# Nanobody mutations at the interface with a bacterial YbaK domain protein

The starting design was a 116-residue nanobody that sat against a bacterial YbaK/aminoacyl-tRNA synthetase-associated domain-containing protein, using all three CDRs and a little of its framework.

Target sequence: MTQRMGKEEVIAFLHDGGCEFEIVEHEAVFTMEGMEALNLPFGEEVVKNLFLRDDKKRNYYLVVMPEDKPANLKELRTKLEARPLRFASEDDLAQYLGLRGGAVSPFGVLNDEDAAVQVVFDEELRGYRGLGVHPNDNTATLHVALDDMVRIIESHGNSMRFVELSRPEPEE

Starting nanobody: EVQLVESGGGLVQPGRSLTLSCAASGFTLSTKPSGWYRQAPGKQRELVAAILDDKTIYADSVKGRFTISRDNAKNSIYLQMNSLRPEDTALYYCAAWYDLEEPQYWGQGTQVTVSS

The two are predicted to dock like this:
Amino acid sequence: MTQRMGKEEVIAFLHDGGCEFEIVEHEAVFTMEGMEALNLPFGEEVVKNLFLRDDKKRNYYLVVMPEDKPANLKELRTKLEARPLRFASEDDLAQYLGLRGGAVSPFGVLNDEDAAVQVVFDEELRGYRGLGVHPNDNTATLHVALDDMVRIIESHGNSMRFVELSRPEPEE
Amino acid sequence: EVQLVESGGGLVQPGRSLTLSCAASGFTLSTKPSGWYRQAPGKQRELVAAILDDKTIYADSVKGRFTISRDNAKNSIYLQMNSLRPEDTALYYCAAWYDLEEPQYWGQGTQVTVSS
Repeated sequence: MTQRMGKEEVIAFLHDGGCEFEIVEHEAVFTMEGMEALNLPFGEEVVKNLFLRDDKKRNYYLVVMPEDKPANLKELRTKLEARPLRFASEDDLAQYLGLRGGAVSPFGVLNDEDAAVQVVFDEELRGYRGLGVHPNDNTATLHVALDDMVRIIESHGNSMRFVELSRPEPEE
Repeated sequence: EVQLVESGGGLVQPGRSLTLSCAASGFTLSTKPSGWYRQAPGKQRELVAAILDDKTIYADSVKGRFTISRDNAKNSIYLQMNSLRPEDTALYYCAAWYDLEEPQYWGQGTQVTVSS
């Protein structure tokens, strides 16, 4: 049986691959208030992860973007040249990424045996020192360089692209 | 289509109790973070309580007085509100989130008014 890549497996994978990372272990976190209370040293670089599918359930996307940037599925549809998008189901999360709600992470692609999920990074993330993400489990948060994340995803075989996502203007 | 429908709000005297209910359709609550937010007049919406699996979180202002719970058979969550105070007066929203810290699904809200 193929073993699911969970918290300890992701950490071991990074160590074995020679990736530098920071880690903070904590109680399970699944709310914004809980995340803020952690006072992570890299808290401004925590990202959000949207697992999306099209309306025909033919294409699945994992979108990684700044935590403070509002998600706009219509903009994403246009820029990805996709069919109408919606959030994928909990069953889809388990099936494709081996994840549960509250613990979505780009490291979920390590569980995507067919490399079916398309990964999309916001261009703005290129300015980050690293990405604050869970190791497929909401009891820890890692800080990992974008270049290492890109290499891991490409080596696993998933398609990957960068997209410029807009920020709404202030006061409008 | 996804829906969250709240019920159980009303006018109550200080010190009394209310139970709010939220029924979900179009998705399964038991595998998602979900909970209750409230918005008092002139204030920002704030988290009151949240639940995922057997883990719960509460705002400091309601700890020990409010209890969130889930009934998987009815695809519903509840908020038991005891020892109500005038400061608990607010529009209460049921919410669920897929995997963002922001809720993606919201109910229309149910009003709770605590006054003598």

All structures and binding outcomes here came from computational prediction, and none was measured.

Binder P33, L52, K55 and I57 gathered around F30 in a target loop, while binder W97 hydrogen-bonded to its backbone. Framework L47 rested on target T31 and E33, and binder D53 formed a salt bridge with target R100. In CDR3, Y98 lay among target F51, F87, A88 and L93, D99 touched target V104, and E101 sat near target E67.

Each mutant was built on, and compared with, the best design up to that point, called the template.

## The F30 patch and the middle of CDR3

K55L with E101S came out behind in the prediction. Binder K55 had leaned on target F30, and binder E101 had faced the like charge of target E67. Serine should have relieved that repulsion, but the mutant could not be placed reliably, so neither mutation could be singled out.

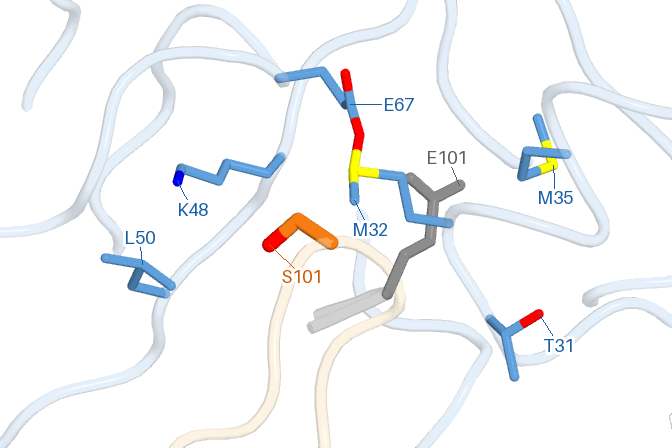
E101S near target M32, K48 and E67, with the old side chain in gray, the new one in orange and target residues in blue. Only one of the repeated predictions is pictured each time, with dashes for its possible hydrogen bonds; the text follows the consensus of the predictions, so the two can differ.

Combining P33A and Q104D reduced predicted binding. In the template, the CDR1 proline touched target F30 and G101, and the CDR3 glutamine lay against target F87. No dependable pose emerged. Both replacements were smaller, so poorer coverage of the aromatic rings was one possible cause.

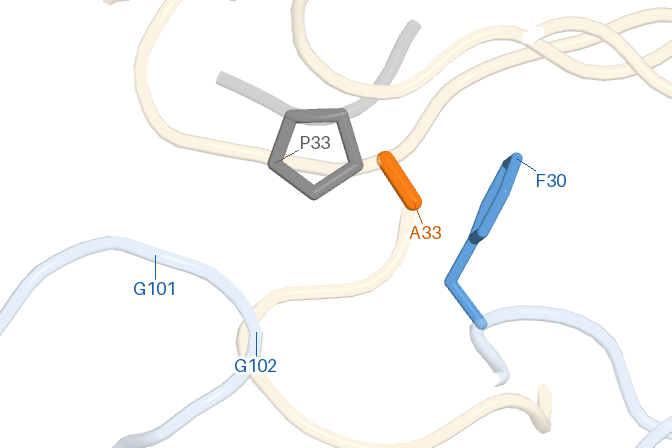
P33A beside target F30, G101 and G102.

The CDR3 pair L100R and E101Q was favored by the calculation. Leucine had made no lasting contact, whereas arginine reached target F30, T31 and M35, hydrogen-bonded to H134 and made a main-chain bond with M32. Glutamine removed the negative charge near target E67 and settled against K48. Elsewhere, binder T31 stopped packing against target E90. Either the added contacts or the charge relief could have driven the gain, and both mutations entered the template.

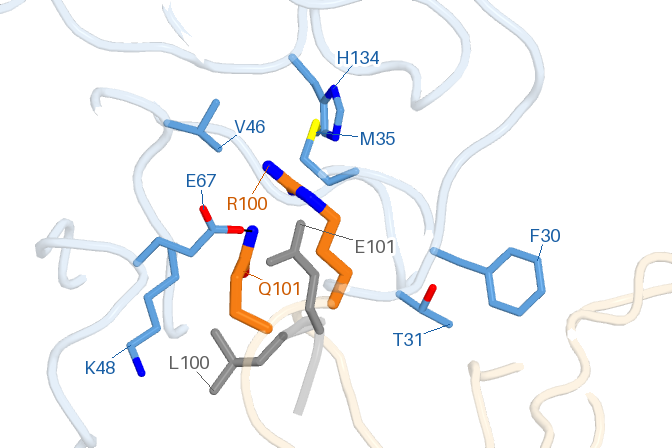
L100R and E101Q among target F30, M35, K48, E67 and H134.

## Around target E90 and G102

With T31I and Y98V, predicted binding was reduced. In CDR1, isoleucine still touched target E90 but could not keep the hydrogen bond that threonine made in this template. Valine preserved the main-chain bond to target G102 while losing tyrosine's bond to the A88 backbone and its contact with E90. Binder D99 gained contact with target V104, apparently too little to compensate.

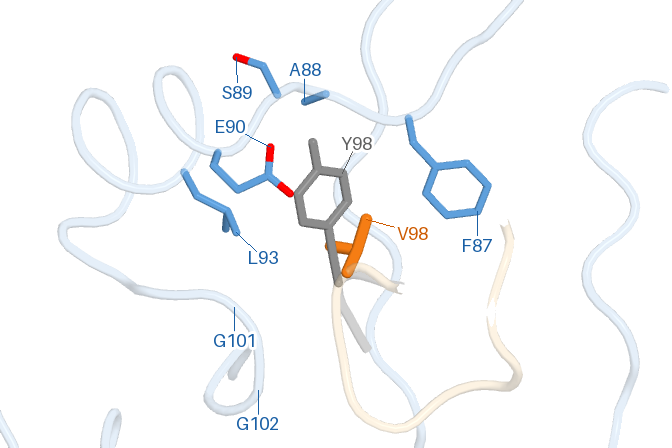
Y98V with target F87, A88, E90 and G102.

## Binder positions 51, 52 and 99

I51W, in CDR2, was strongly disfavored by the calculation. Isoleucine had only grazed target F30, yet the mutant had no reliable pose. This position usually points into a nanobody's core, so tryptophan may have disturbed the support beneath CDR2.

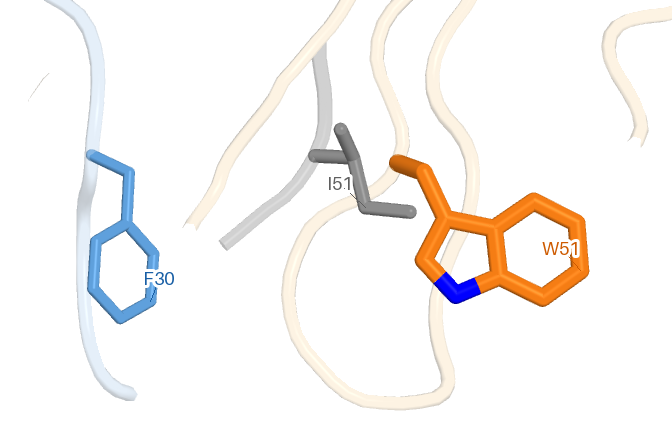
I51W next to target F30.

The CDR3 mutant D99G fell behind the template in the prediction. Aspartate had made only faint contact with target K48 and N49, and the glycine version could not be positioned with confidence. Those contacts did little to explain the loss, although glycine might have loosened the loop.

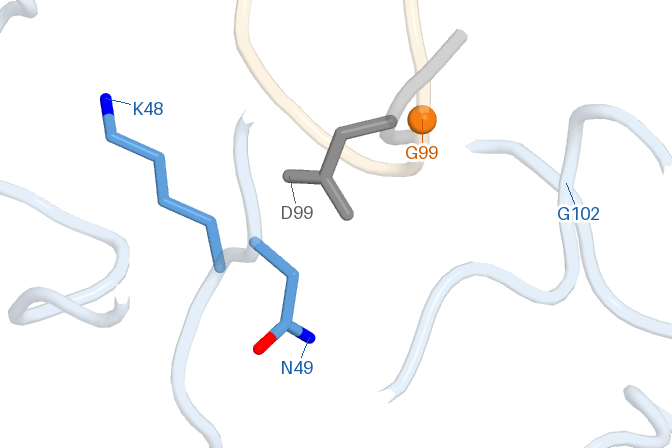
D99G near target K48, N49 and G102.

Pairing I51R with L52I sharply reduced predicted binding. Binder L52 had pressed against target F30, with I51 at the margin, and the mutant's placement was uncertain. A charge at a normally buried position could have been responsible, as could the altered branching beside the ring.

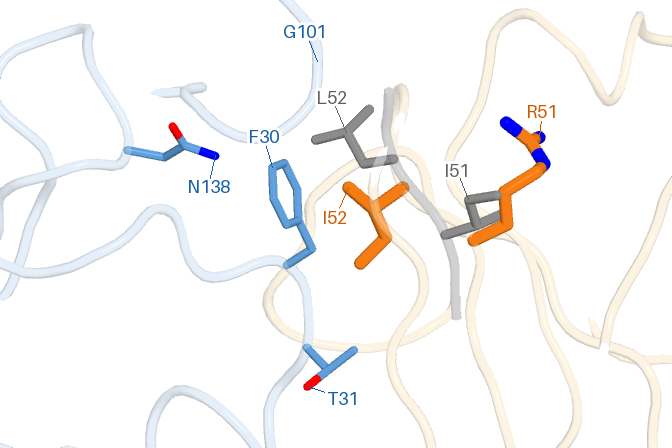
I51R and L52I with target F30, T31, G101 and N138.

## CDR3 along the target strand from K48 to F51

Q101G came out far ahead in the prediction. Glutamine had rested on target K48, while glycine merely brushed K48 and M32. The gains appeared nearby: binder Y98 now lay against target F51 and bonded to its backbone, and binder D99 met target V104. Losing the side chain, or gaining glycine's backbone freedom, plausibly let CDR3 seat better. The earlier serine was no clean comparison, having come with K55L. Q101G was carried forward.

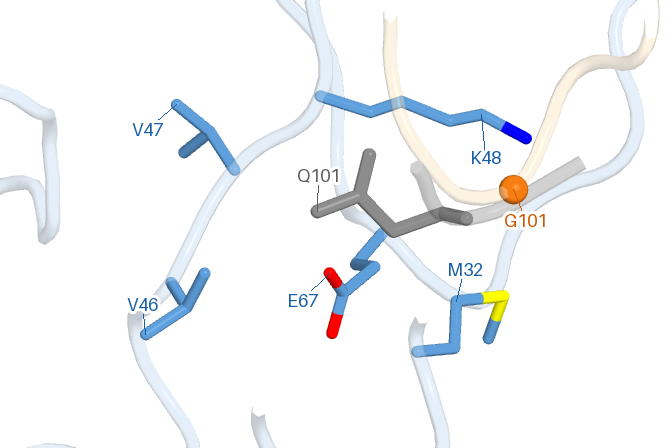
Q101G beside target M32, V47, K48 and E67.

Y98M together with D99Y came out far behind in the prediction. Methionine touched target E90 and gave up the old tyrosine's bonds to the F51, A88 and G102 backbones. The new tyrosine took over the F51 and A88 bonds, replacing aspartate's interactions with target N49. Despite some gains around target F30 and T31, the binder also lost the D53 salt bridge and some packing by its P33 and R100. Filling the same pocket from the next position seemed to unsettle the wider interface.

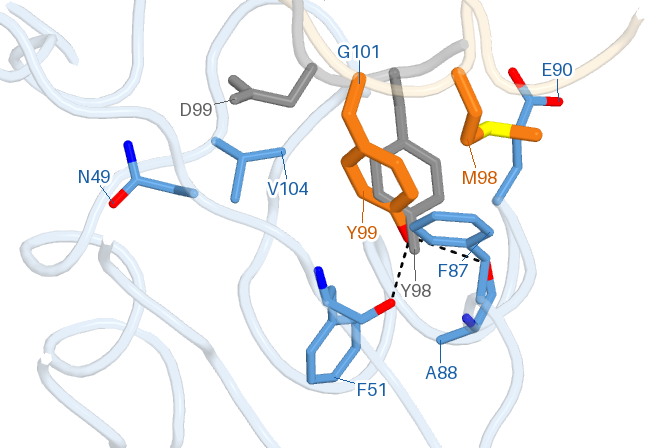
Y98M and D99Y among target N49, F51, F87, A88 and E90.

For Y98F with D99W, predicted binding was greatly reduced. Phenylalanine lacked the hydroxyl that tyrosine could offer the target backbone, and tryptophan put a large ring where aspartate had fitted against target N49 and V104. Either might have mattered, but there was no trustworthy pose to inspect.

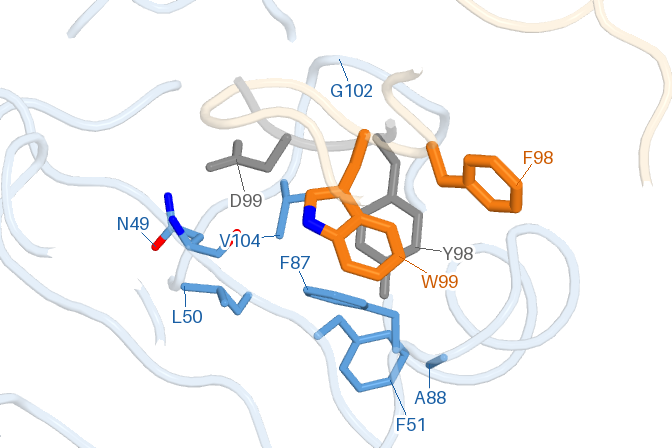
Y98F and D99W with target N49, F51, A88 and V104.

## CDR2 against target F30 and R100

I51V left predicted binding essentially unchanged. Like isoleucine, valine only skimmed target F30. Set beside the tryptophan and arginine mutants, this suggested that the position needed a compact hydrophobic residue for structural reasons. The template kept I51.

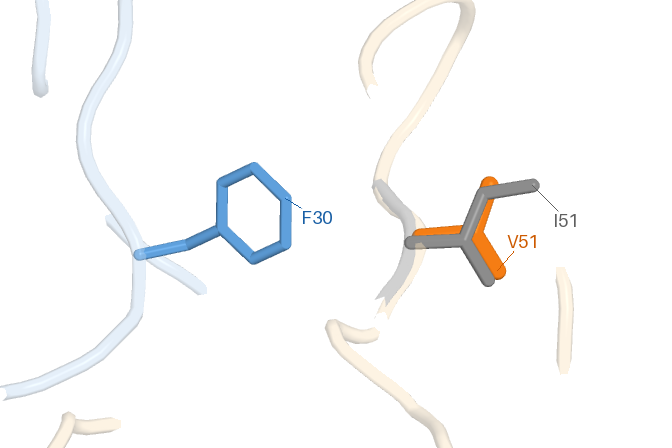
I51V next to target F30.

D53E was disfavored by the calculation. Aspartate had paired with target R100, but glutamate found no stable partner. Since the charge was the same, the salt bridge probably depended on the shorter side chain's geometry.

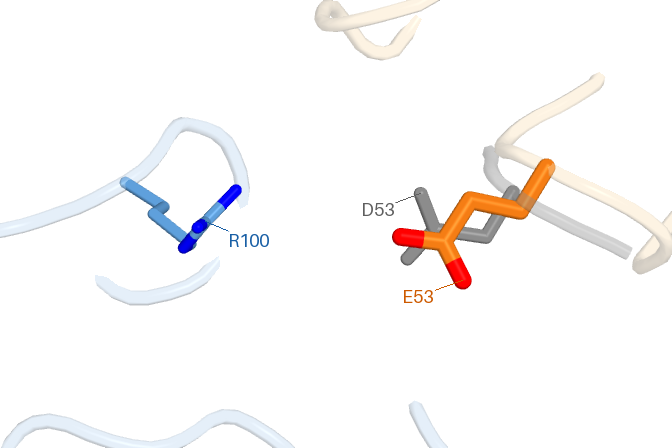
D53E and target R100.

## CDR3 around target K48, F51 and F87

E102L put the design far behind in the prediction. Glutamate had formed a salt bridge with target K48 while lying against L50, A71 and F87. The nanobody shifted, and leucine met target M32, D68 and P70 instead. Binder W97 and R100 gained some packing, but hydrogen bonds to the target F30 and G102 backbones disappeared. The charge pair had likely helped hold CDR3 in register.

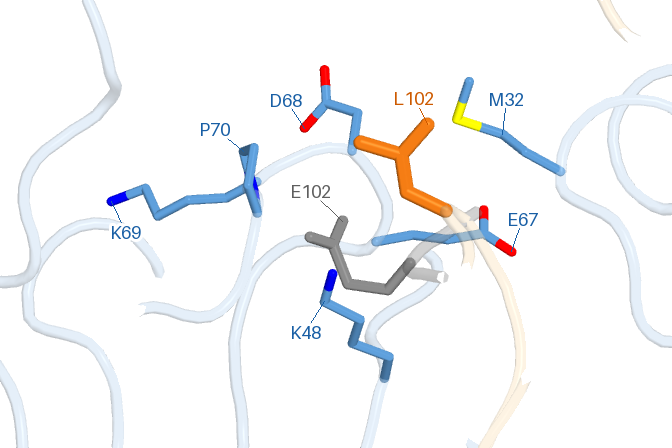
E102L near target M32, K48, D68 and P70, with the old binder laid onto the new pose.

Y98N also reduced predicted binding by a wide margin. Tyrosine had reached the target F51 and A88 backbones and contacted F51, L93 and V104. The mutant gave no convincing pose, and asparagine, though polar, may have been too short to span that distance.

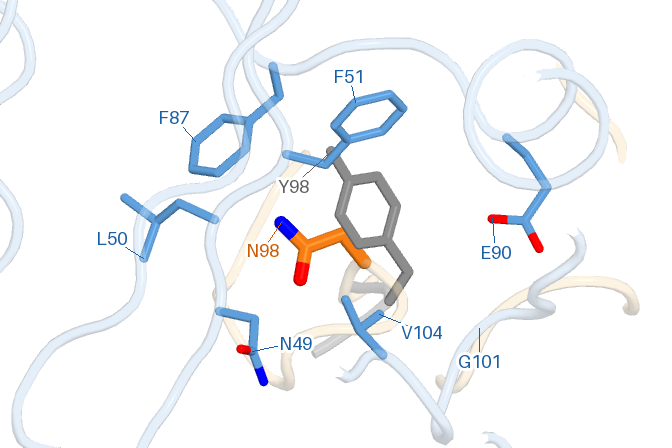
Y98N laid onto the earlier design's pose, with target F51, F87, E90 and V104.

Y98Q improved predicted binding and became part of the template. Glutamine kept the bonds to the target F51, A88 and G102 backbones and lay against F51 and F87. Binder D99 moved from target N49 toward G102, binder G101 gained a backbone hydrogen bond to target K48, and binder E102 bonded to the target A71 backbone. Binder R100 lost its packing with target M32. One methylene longer than asparagine, glutamine apparently had enough reach to do tyrosine's polar work without a ring.

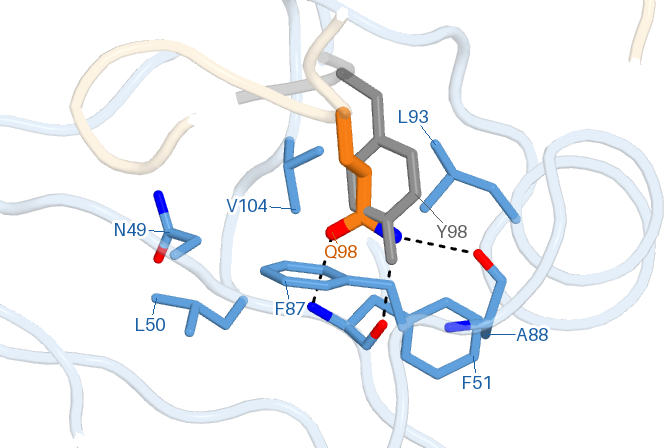
Y98Q among target F51, F87, A88, L93 and V104.

The combination of K55D and D99I was heavily disfavored by the calculation. Lysine had formed a salt bridge with target E27 and covered F30, whereas aspartate reversed the charge and scarcely reached A28 and F30. Isoleucine turned toward target L50 and F87, abandoning the old contacts with G102, V104 and the A103 backbone. Binder Q98, G101 and E102 lost interactions with target F51, K48 and L50, respectively. Both mutations had plausible costs, and their shares could not be separated.

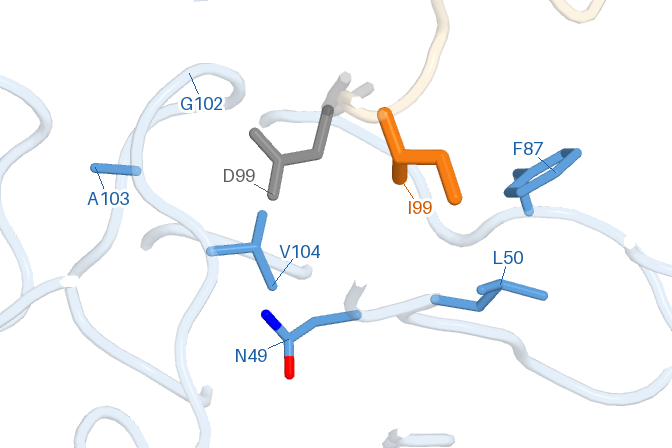
D99I with target L50, F87, G102, A103 and V104.

## The interface as a whole

The best design carried Y98Q, L100R and E101G, the glycine having arrived by way of glutamine. It came out far ahead of the start in the prediction, with a confidently modelled interface.

Final nanobody: EVQLVESGGGLVQPGRSLTLSCAASGFTLSTKPSGWYRQAPGKQRELVAAILDDKTIYADSVKGRFTISRDNAKNSIYLQMNSLRPEDTALYYCAAWQDRGEPQYWGQGTQVTVSS

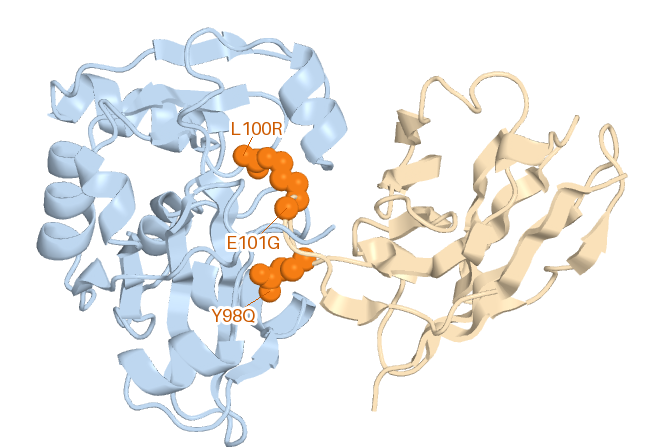
The whole final complex, with the target in pale blue, the binder in pale orange and side chains that differ from the start as orange spheres.

The predictions favored a binder that surrounded target F30 and ran CDR3 along exposed target backbone. Binder P33, A50, L52, K55 and I57 enclosed the ring, and W97 bonded to its main chain. Salt bridges flanked this patch, joining binder K32, D53 and K55 to target E90, R100 and E27, respectively.

Within CDR3, the calculation preferred a long hydrogen-bonding side chain at 98, glutamine ahead of tyrosine, followed by aspartate at 99. Arginine at 100, never tested alone, ended up contacting target M35, V47 and H134 and pairing with E67. Glycine was favored at 101, as was glutamate at 102 opposite target K48.

The mutations to avoid, judged singly, were a bulky residue at binder position 51, a longer acid at 53, a short amide at 98, glycine at 99 and leucine at 102. Hydrophobic replacements at 98 or 99 and loss of the lysine at 55 also fared poorly, though only in paired mutants. Overall, the predictions favored polar side chains of suitable length over added hydrophobic bulk in CDR3.